# Side-chain swaps in a nanobody against CutA

The target is the bacterial divalent-cation tolerance protein CutA.

Target sequence: MTDAIVVLCTCPDQTRADLLCEQLLNQRLAACINQLSGVTSVYRWQGKVERATEIQLIIKSRQPLFAELQACIQANHPYEVPELLALPVSAGLPAYLDWLNEETA

Starting nanobody, numbered sequentially: EVQLVESGGGVVQPGRSLRLSCAASGFTFRDYIMHWVRQAPGKGLEWIGNIFTKGVKAYNPSLKSLVTISRDDSTNTLYLQMNSLRAEDTAIYYCARTDPEDYDPYNPLAGIDSWGKGTLVTVSS

Co-folded model of the target and the binder:
Amino acid sequence: MTDAIVVLCTCPDQTRADLLCEQLLNQRLAACINQLSGVTSVYRWQGKVERATEIQLIIKSRQPLFAELQACIQANHPYEVPELLALPVSAGLPAYLDWLNEETA
Amino acid sequence: EVQLVESGGGVVQPGRSLRLSCAASGFTFRDYIMHWVRQAPGKGLEWIGNIFTKGVKAYNPSLKSLVTISRDDSTNTLYLQMNSLRAEDTAIYYCARTDPEDYDPYNPLAGIDSWGKGTLVTVSS
């Protein structure tokens, strides 16, 4: 079993996404981050359905680092309540999981 | 046995700065989240902030501009730098730790499993 997690976090624009990725990688809080552009977010906010174009981050990390990763994102994210959801990894390629552990040690 | 020993407290004039230290022993210091917590006379516990294992810091928003937490894993020492001290900063200051697996970002105090005895800081003219 692995303690790897995939963390979902959205950013309002590419500039913020780049800054967050740099912070997370430099602090070794994540091993790899995918940035997906062209994401339309549809959500209810203050009684209204809103739509926004955002950047979706897919962050590869480990469960013991989540609280610190959360603190780093909260300190650098423009939203008071950013999307930040951790999904456990049930299985993965062993060599990839080894690399992930090394890069977040 | 886990020991957390605070030092650096005392009487200090308003407007001055003070650096508190916490010497840790009996556990692998670099693996733990470390906190500063204070209790003013007749008041409840007030979380000041914590520093995570990789050095990320989280602070009580009301105190963020007044304090800085740091750690030195080579000497197993936690620090609290306080600037521009005010009378309301008079309190007993505690060092505390949390296992990262038990950390609650909504209530950082809930995960604390060990406390120091505290060091008294009195800000008085």
């Amino acid at each position: 079993m692995t303690d790897a997690i995939v963390v979902l976090c959205t950013c309002p624009d590419q500039t913020r996404a780049d800054l967050l990725c740099e912070q997370l990688l430099n602090q070794r809080l994540a091993a790899c981050i995918n940035q997906l552009s062209g994401v339309t977010s549809v959500y209810r906010w203050q009684g209204k359905v809103e739509r926004a174009t955002e950047i979706q981050l897919i962050i590869k990390s480990r469960q013991p680092l989540f609280a610190e990763l959360q603190a780093c994102i909260q300190a650098n994210h423009p939203y008071e309540v950013p999307e930040l959801l951790a999904l456990p990894v049930s299985a993965g390629l062993p060599a990839y999981l080894d690399w992930l552990n090394e890069e977040t040690a | 046995e886990v020991q957390l020993v605070e030092s650096g407290g005392g009487v200090v004039q308003p407007g001055r700065s003070l650096r508190l230290s916490c010497a840790a022993s009996g556990f692998t210091f670099r693996d733990y989240i470390m906190h500063w917590v204070r209790q003013a006379p007749g008041k409840g516990l007030e979380w000041i902030g914590n520093i995570f294992t990789k050095g990320v810091k989280a602070y009580n928003p009301s105190l963020k501009s007044l304090v800085t937490i740091s750690r030195d894993d080579s000497t197993n020492t936690l620090y609290l730098q306080m600037n521009s001290l005010r009378a309301e900063d008079t309190a007993i200051y505690y060092c505390a730790r949390t296992d990262p697996e038990d950390y609650d970002p909504y209530n950082p105090l809930a995960g604390i499993d060990s406390w120091g005895k505290g060091t008294l800081v009195t800000v008085s003219s």

All structures and outcomes here are computed rather than measured, so read every effect on binding as a prediction.

## 1. Phe52→Lys

Against the starting nanobody, our first template, the Phe52→Lys mutant loses heavily on predicted affinity. Phe52, in the binder's CDR2 loop, rests against Ala67, Glu68 and Ala71 on a target helix. With lysine, the binder cannot be placed reliably. Although a positive charge might seem to suit the glutamate, this patch probably needs a broad nonpolar surface over its alanines.

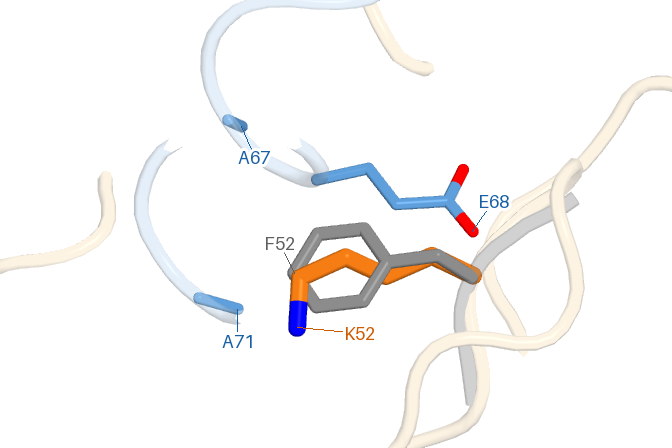
Phe52→Lys overlaid on the template's pose, with the old side chain gray, the new one orange, and target Ala67, Glu68 and Ala71 blue. Here and below, any dashes link polar atoms that lie close in one sampled model; only those that persist from model to model count as bonds in the text.

## 2. Lys54→Asn + Gly55→Asn

If Lys54→Asn + Gly55→Asn were made, binding would probably be severely compromised. In the template, both CDR2 residues form backbone hydrogen bonds to target Glu68. Lys54 also lies against target Arg28, Leu29, Leu65 and Glu68, and hydrogen-bonds to the backbone of target Thr104 and Ala105. The mutant has no dependable pose. Asparagine may be too short at 54 or too bulky at 55, but the pair cannot separate these effects.

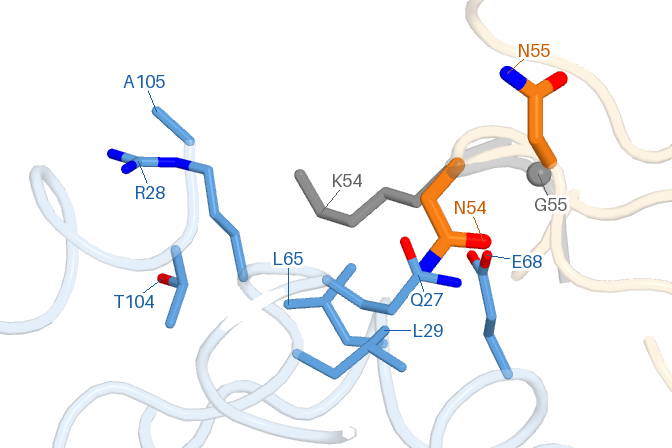
Lys54→Asn + Gly55→Asn overlaid on the template's pose, near target Arg28, Leu29, Glu68, Thr104 and Ala105.

## 3. Phe52→Asn + Thr53→Arg

The modelled interface after Phe52→Asn + Thr53→Arg is plausibly far less stable. The swaps remove the ring covering target Ala67 and Ala71 and replace a threonine that hydrogen-bonds to target Glu68. No convincing arrangement of the complex emerges, and either swap could be responsible.

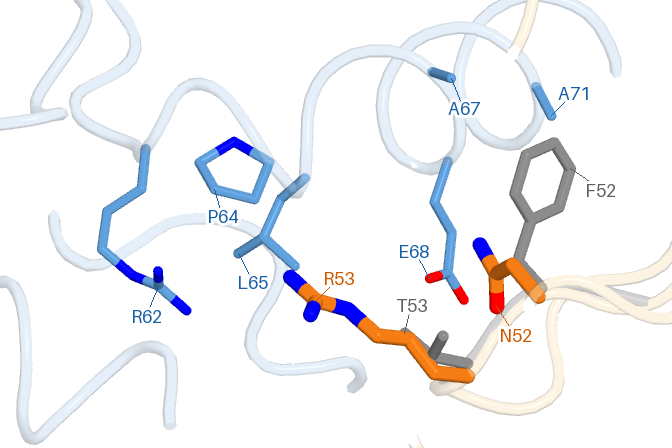
Phe52→Asn + Thr53→Arg overlaid on the template's pose, near target Arg62, Leu65, Ala67, Glu68 and Ala71.

## 4. Lys54→Ala

Against the template, Lys54→Ala loses badly on predicted affinity. Trimming this one side chain to a methyl group leaves the binder's placement uncertain. Lysine probably contributes both a hydrocarbon stem, lying along target Leu29 and Leu65, and an amino tip that reaches the backbone of target Thr104 and Ala105.

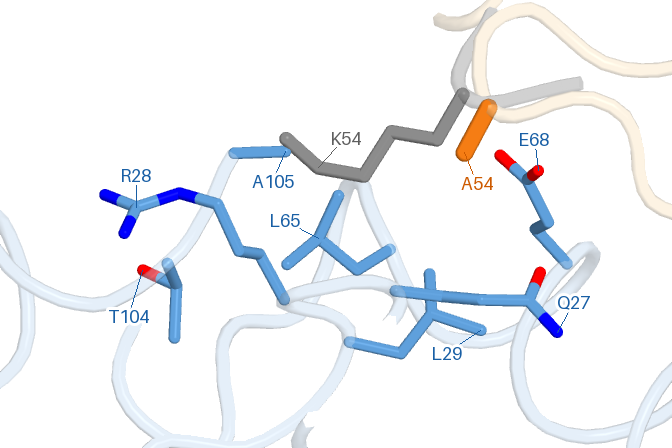
Lys54→Ala beside target Arg28, Leu29, Leu65, Glu68, Thr104 and Ala105.

## 5. Lys54→Ser + Pro105→Leu

With Lys54→Ser + Pro105→Leu, binding is expected to be greatly weakened. In the template, Pro105 of CDR3 sits against target Gln70, but the mutant's pose is too uncertain to show what leucine does there. Serine, like alanine, lacks lysine's reach and could explain the loss alone, so we learn little about position 105.

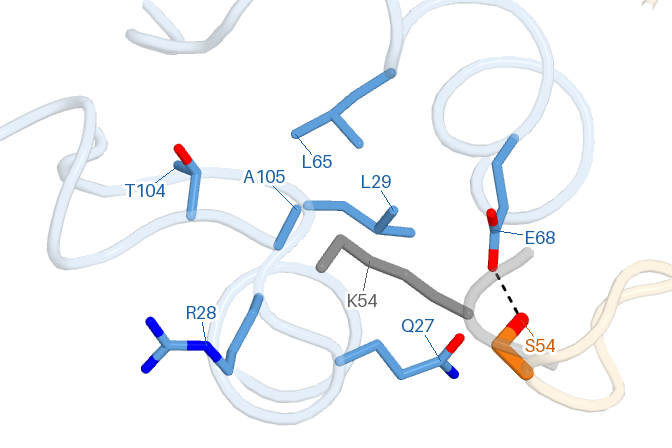
Lys54→Ser beside target Arg28, Leu29, Leu65, Glu68, Thr104 and Ala105.

## 6. Thr53→Met

The interface after Thr53→Met is predicted to be more stable. Threonine's hydrogen bond to target Glu68 gives way to one from the backbone of Met53, so binder residues 53 through 56 all engage that glutamate through their main chain. The methionine side chain gains no steady contact and may instead favor a suitable loop shape. This mutant becomes the template.

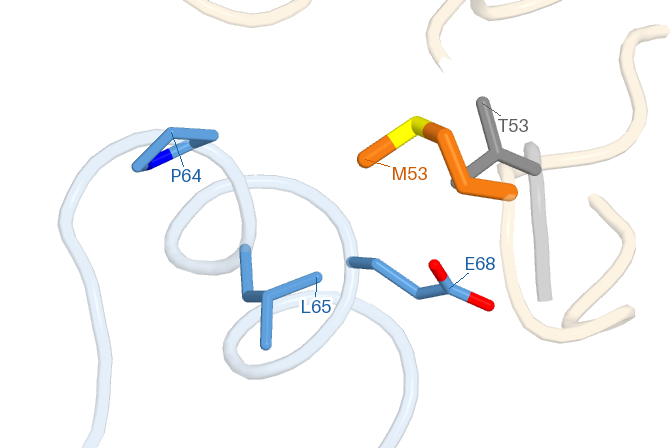
Thr53→Met beside target Pro64, Leu65 and Glu68.

## 7. Pro105→Lys

Against the new template, Pro105→Lys roughly ties on predicted affinity. Proline now only grazes target Gln70, whereas lysine settles against target Gln74. Elsewhere, binder Lys54 comes near the like charge of target Arg62. A gain and a cost may be cancelling, and the template keeps its proline.

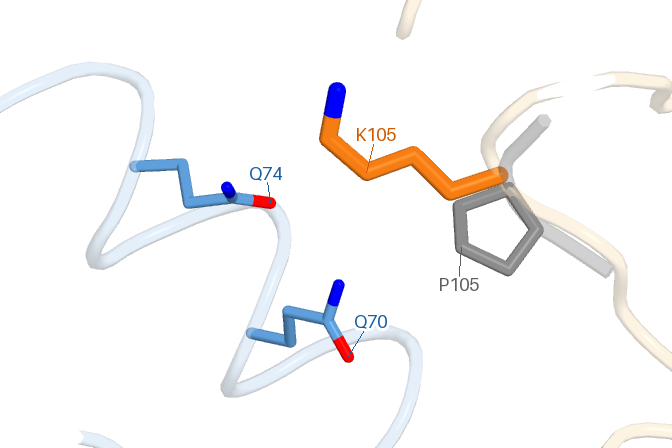
Pro105→Lys beside target Gln70 and Gln74.

## 8. Lys54→Arg

If Lys54→Arg were made, binding would probably be compromised. Arginine keeps the backbone hydrogen bond to target Glu68, but bonds to the target's main chain at Arg28 and Thr104 instead of Thr104 and Ala105. It also loses contact with target Leu29 and approaches the positive target Arg62. Charge alone therefore seems insufficient, and lysine's compact tip may fit more closely.

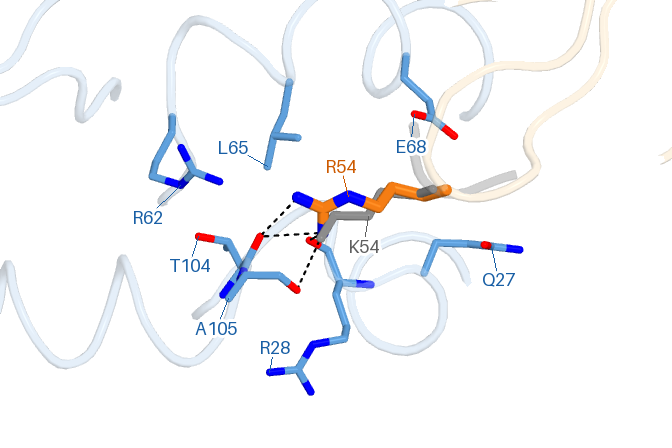
Lys54→Arg beside target Arg28, Arg62, Leu65, Glu68, Thr104 and Ala105.

## 9. Met53→Asn + Gly55→Asn

The modelled interface after Met53→Asn + Gly55→Asn is plausibly much less stable. Both template residues offer backbone hydrogen bonds to target Glu68, and the mutant finds no well-defined pose. Glycine may permit a turn that asparagine disturbs, consistent with mutant 2, although neither mutant isolates position 55.

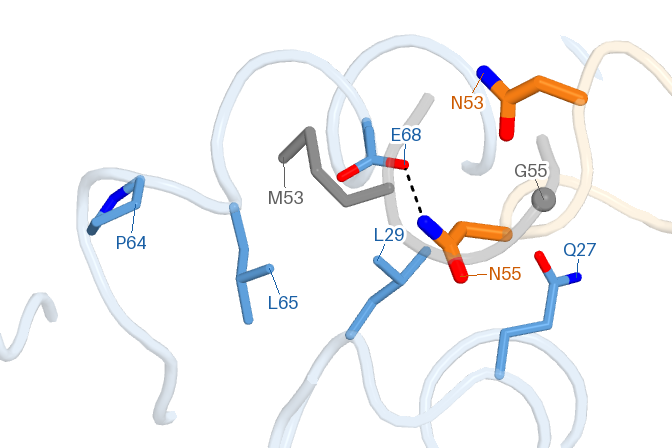
Met53→Asn + Gly55→Asn beside target Gln27, Leu29, Pro64, Leu65 and Glu68.

## 10. Met53→Phe

Met53→Phe falls far behind the template on predicted affinity. The ring meets target Leu65, and binder Pro105 regains its contact with target Gln70, but residue 53 loses its backbone hydrogen bond to target Glu68. The added packing apparently cannot repay the disturbance that a rigid ring causes in this loop.

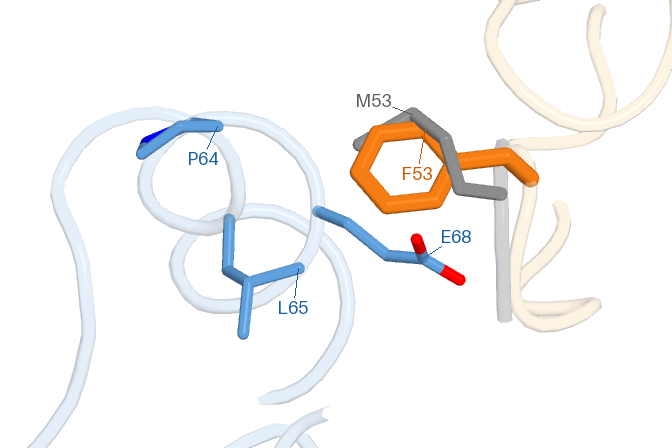
Met53→Phe beside target Pro64, Leu65 and Glu68.

## 11. Ala110→Arg

If Ala110→Arg were made, predicted binding would be essentially untouched. Neither residue makes lasting contact with the target from this CDR3 position, which probably explains why the added size and charge matter so little. The swap is not carried forward.

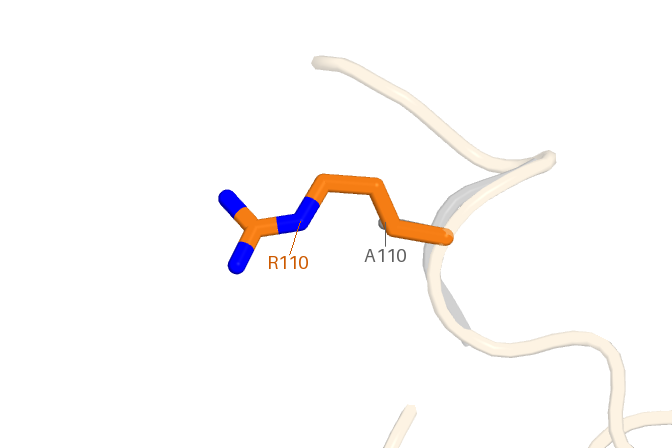
Ala110→Arg, with no target residue near enough to draw.

## 12. Met53→Ala

The interface after Met53→Ala is computed to be less stable. The backbone hydrogen bond to target Glu68 fades to a marginal contact. Since alanine has the same backbone atoms, the side chain presumably influences their placement. Flexible methionine appears to support a geometry that neither small alanine nor bulky phenylalanine preserves.

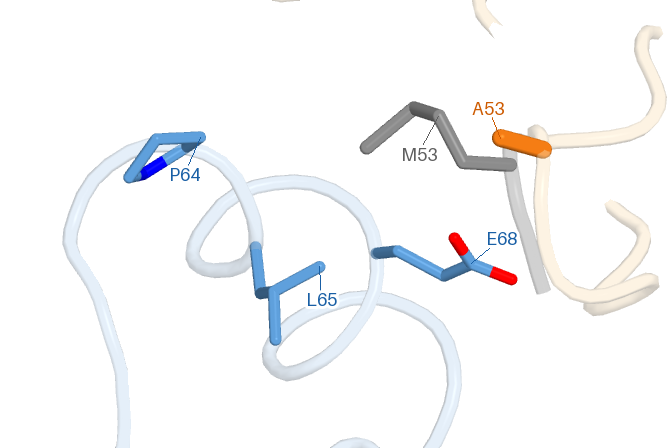
Met53→Ala beside target Pro64, Leu65 and Glu68.

## 13. Glu101→Leu + Pro105→Met

Against the template, Glu101→Leu + Pro105→Met wins on predicted affinity. In CDR3, Glu101 only brushes target Gln63, while leucine nestles against target Gln63 and Pro64. Likewise, Pro105 skims target Gln70, while methionine covers target Gln70 and Ala71. Both nonpolar side chains plausibly suit this exposed helical surface, though neither can be credited alone. Both join Met53 in the new template.

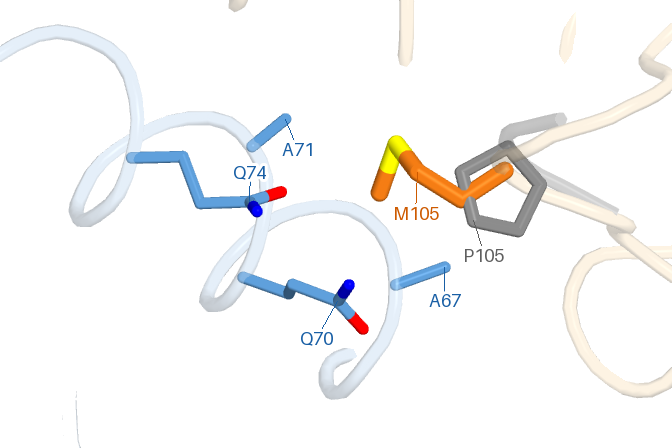
Pro105→Met beside target Ala67, Gln70, Ala71 and Gln74.

## 14. Phe52→Met

With Phe52→Met, binding is expected to suffer. Methionine retains the ring's contacts with target Glu68 and Ala71 but loses target Ala67. The complex keeps a defined pose, unlike the Lys52 mutant, suggesting that nonpolar character does part of the job and the ring's breadth does the rest.

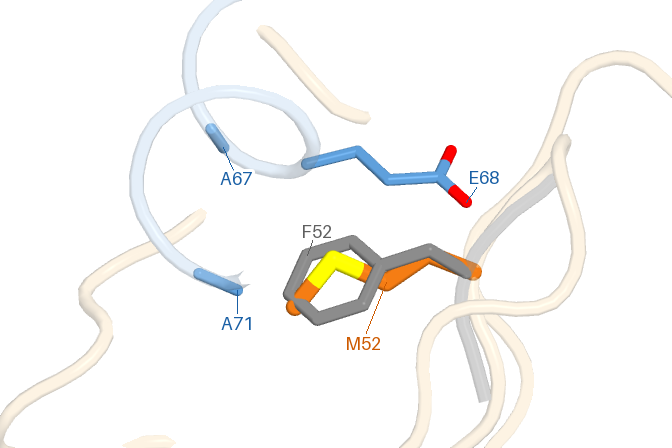
Phe52→Met beside target Ala67, Glu68 and Ala71.

## 15. Pro100→Asn

The modelled interface after Pro100→Asn is plausibly far less stable. Pro100 of CDR3 makes only glancing contact with target Pro64 and Ala67, and asparagine actually sits more firmly against target Pro64. These contacts do not explain so large a loss. Proline's restricted backbone may help hold the loop in shape.

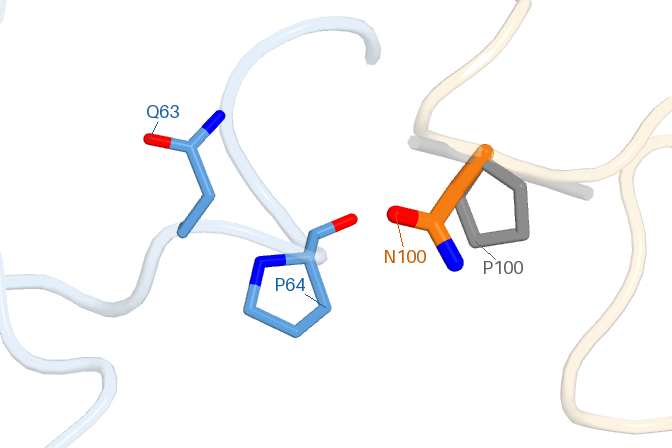
Pro100→Asn beside target Gln63 and Pro64.

## 16. Leu101→Asp

Against the template, Leu101→Asp loses on predicted affinity. Aspartate scarcely reaches target Gln63 and Pro64, and binder Val56 also loses its contact with target Cys72. This single swap suggests that the patch prefers leucine's nonpolar bulk to a short, charged group that is costly to remove from water.

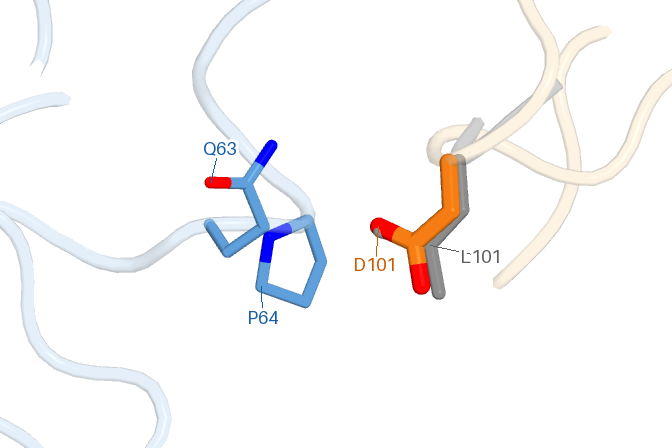
Leu101→Asp beside target Gln63 and Pro64.

## 17. Lys54→Arg + Leu101→Ser

If Lys54→Arg + Leu101→Ser were made, predicted binding would be severely compromised. Arginine again approaches target Arg62 and loses the hydrogen bond to target Ala105, here also giving up target Arg28 and Leu65. Serine keeps none of leucine's contacts with target Gln63 and Pro64. Arginine alone causes a milder loss on an earlier template, so both swaps probably contribute.

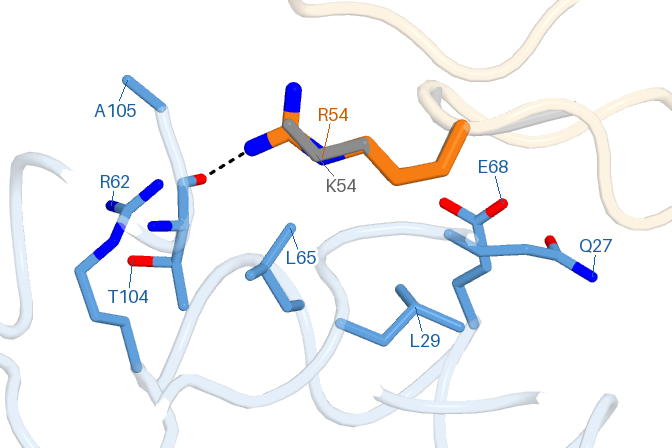
Lys54→Arg beside target Leu29, Arg62, Leu65, Glu68, Thr104 and Ala105.

## The final design

The best design is mutant 13, which carries Thr53→Met + Glu101→Leu + Pro105→Met. It is predicted to bind far better than the starting nanobody, and its interface is modelled with confidence.

Final sequence: EVQLVESGGGVVQPGRSLRLSCAASGFTFRDYIMHWVRQAPGKGLEWIGNIFMKGVKAYNPSLKSLVTISRDDSTNTLYLQMNSLRAEDTAIYYCARTDPLDYDMYNPLAGIDSWGKGTLVTVSS

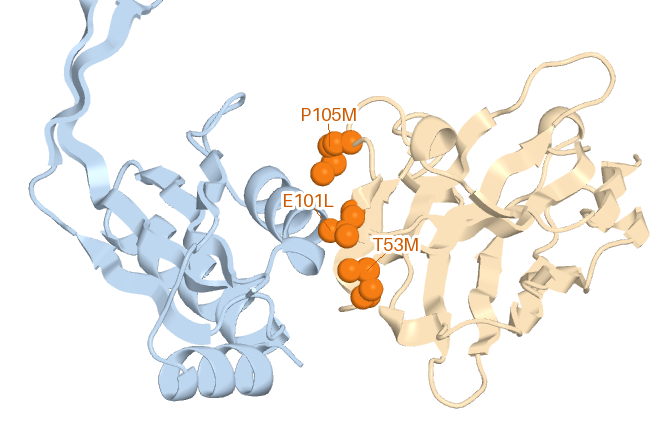
The final complex, with CutA pale blue, the nanobody pale orange, and side chains that differ from the start as orange spheres.

## What CutA wants from a binder

The predictions favor a CDR2 loop whose backbone, from residue 53 through 56, hydrogen-bonds to target Glu68. Methionine is the best residue tried at 53, and Gly55 is prudent to keep, though never changed alone. Position 54 favors lysine, which reaches the backbone of target Thor104 and Ala105. Position 52 favors an aromatic ring over target Ala67 and Ala71, alongside binder Val56 on target Ala71 and Cys72.

In CDR3, the models favor proline at 100, leucine at 101 against target Gln63 and Pro64 and, in combination with it, methionine at 105 against target Gln70 and Ala71. Binder Tyr103, never varied, rests on target Ala67.

The predictions argue against polar replacements at 52, very small or aromatic residues at 53, short side chains or arginine at 54, and short polar groups at 101. They favor adding nonpolar contact along the target helix while preserving the backbone hydrogen bonds to its Glu68.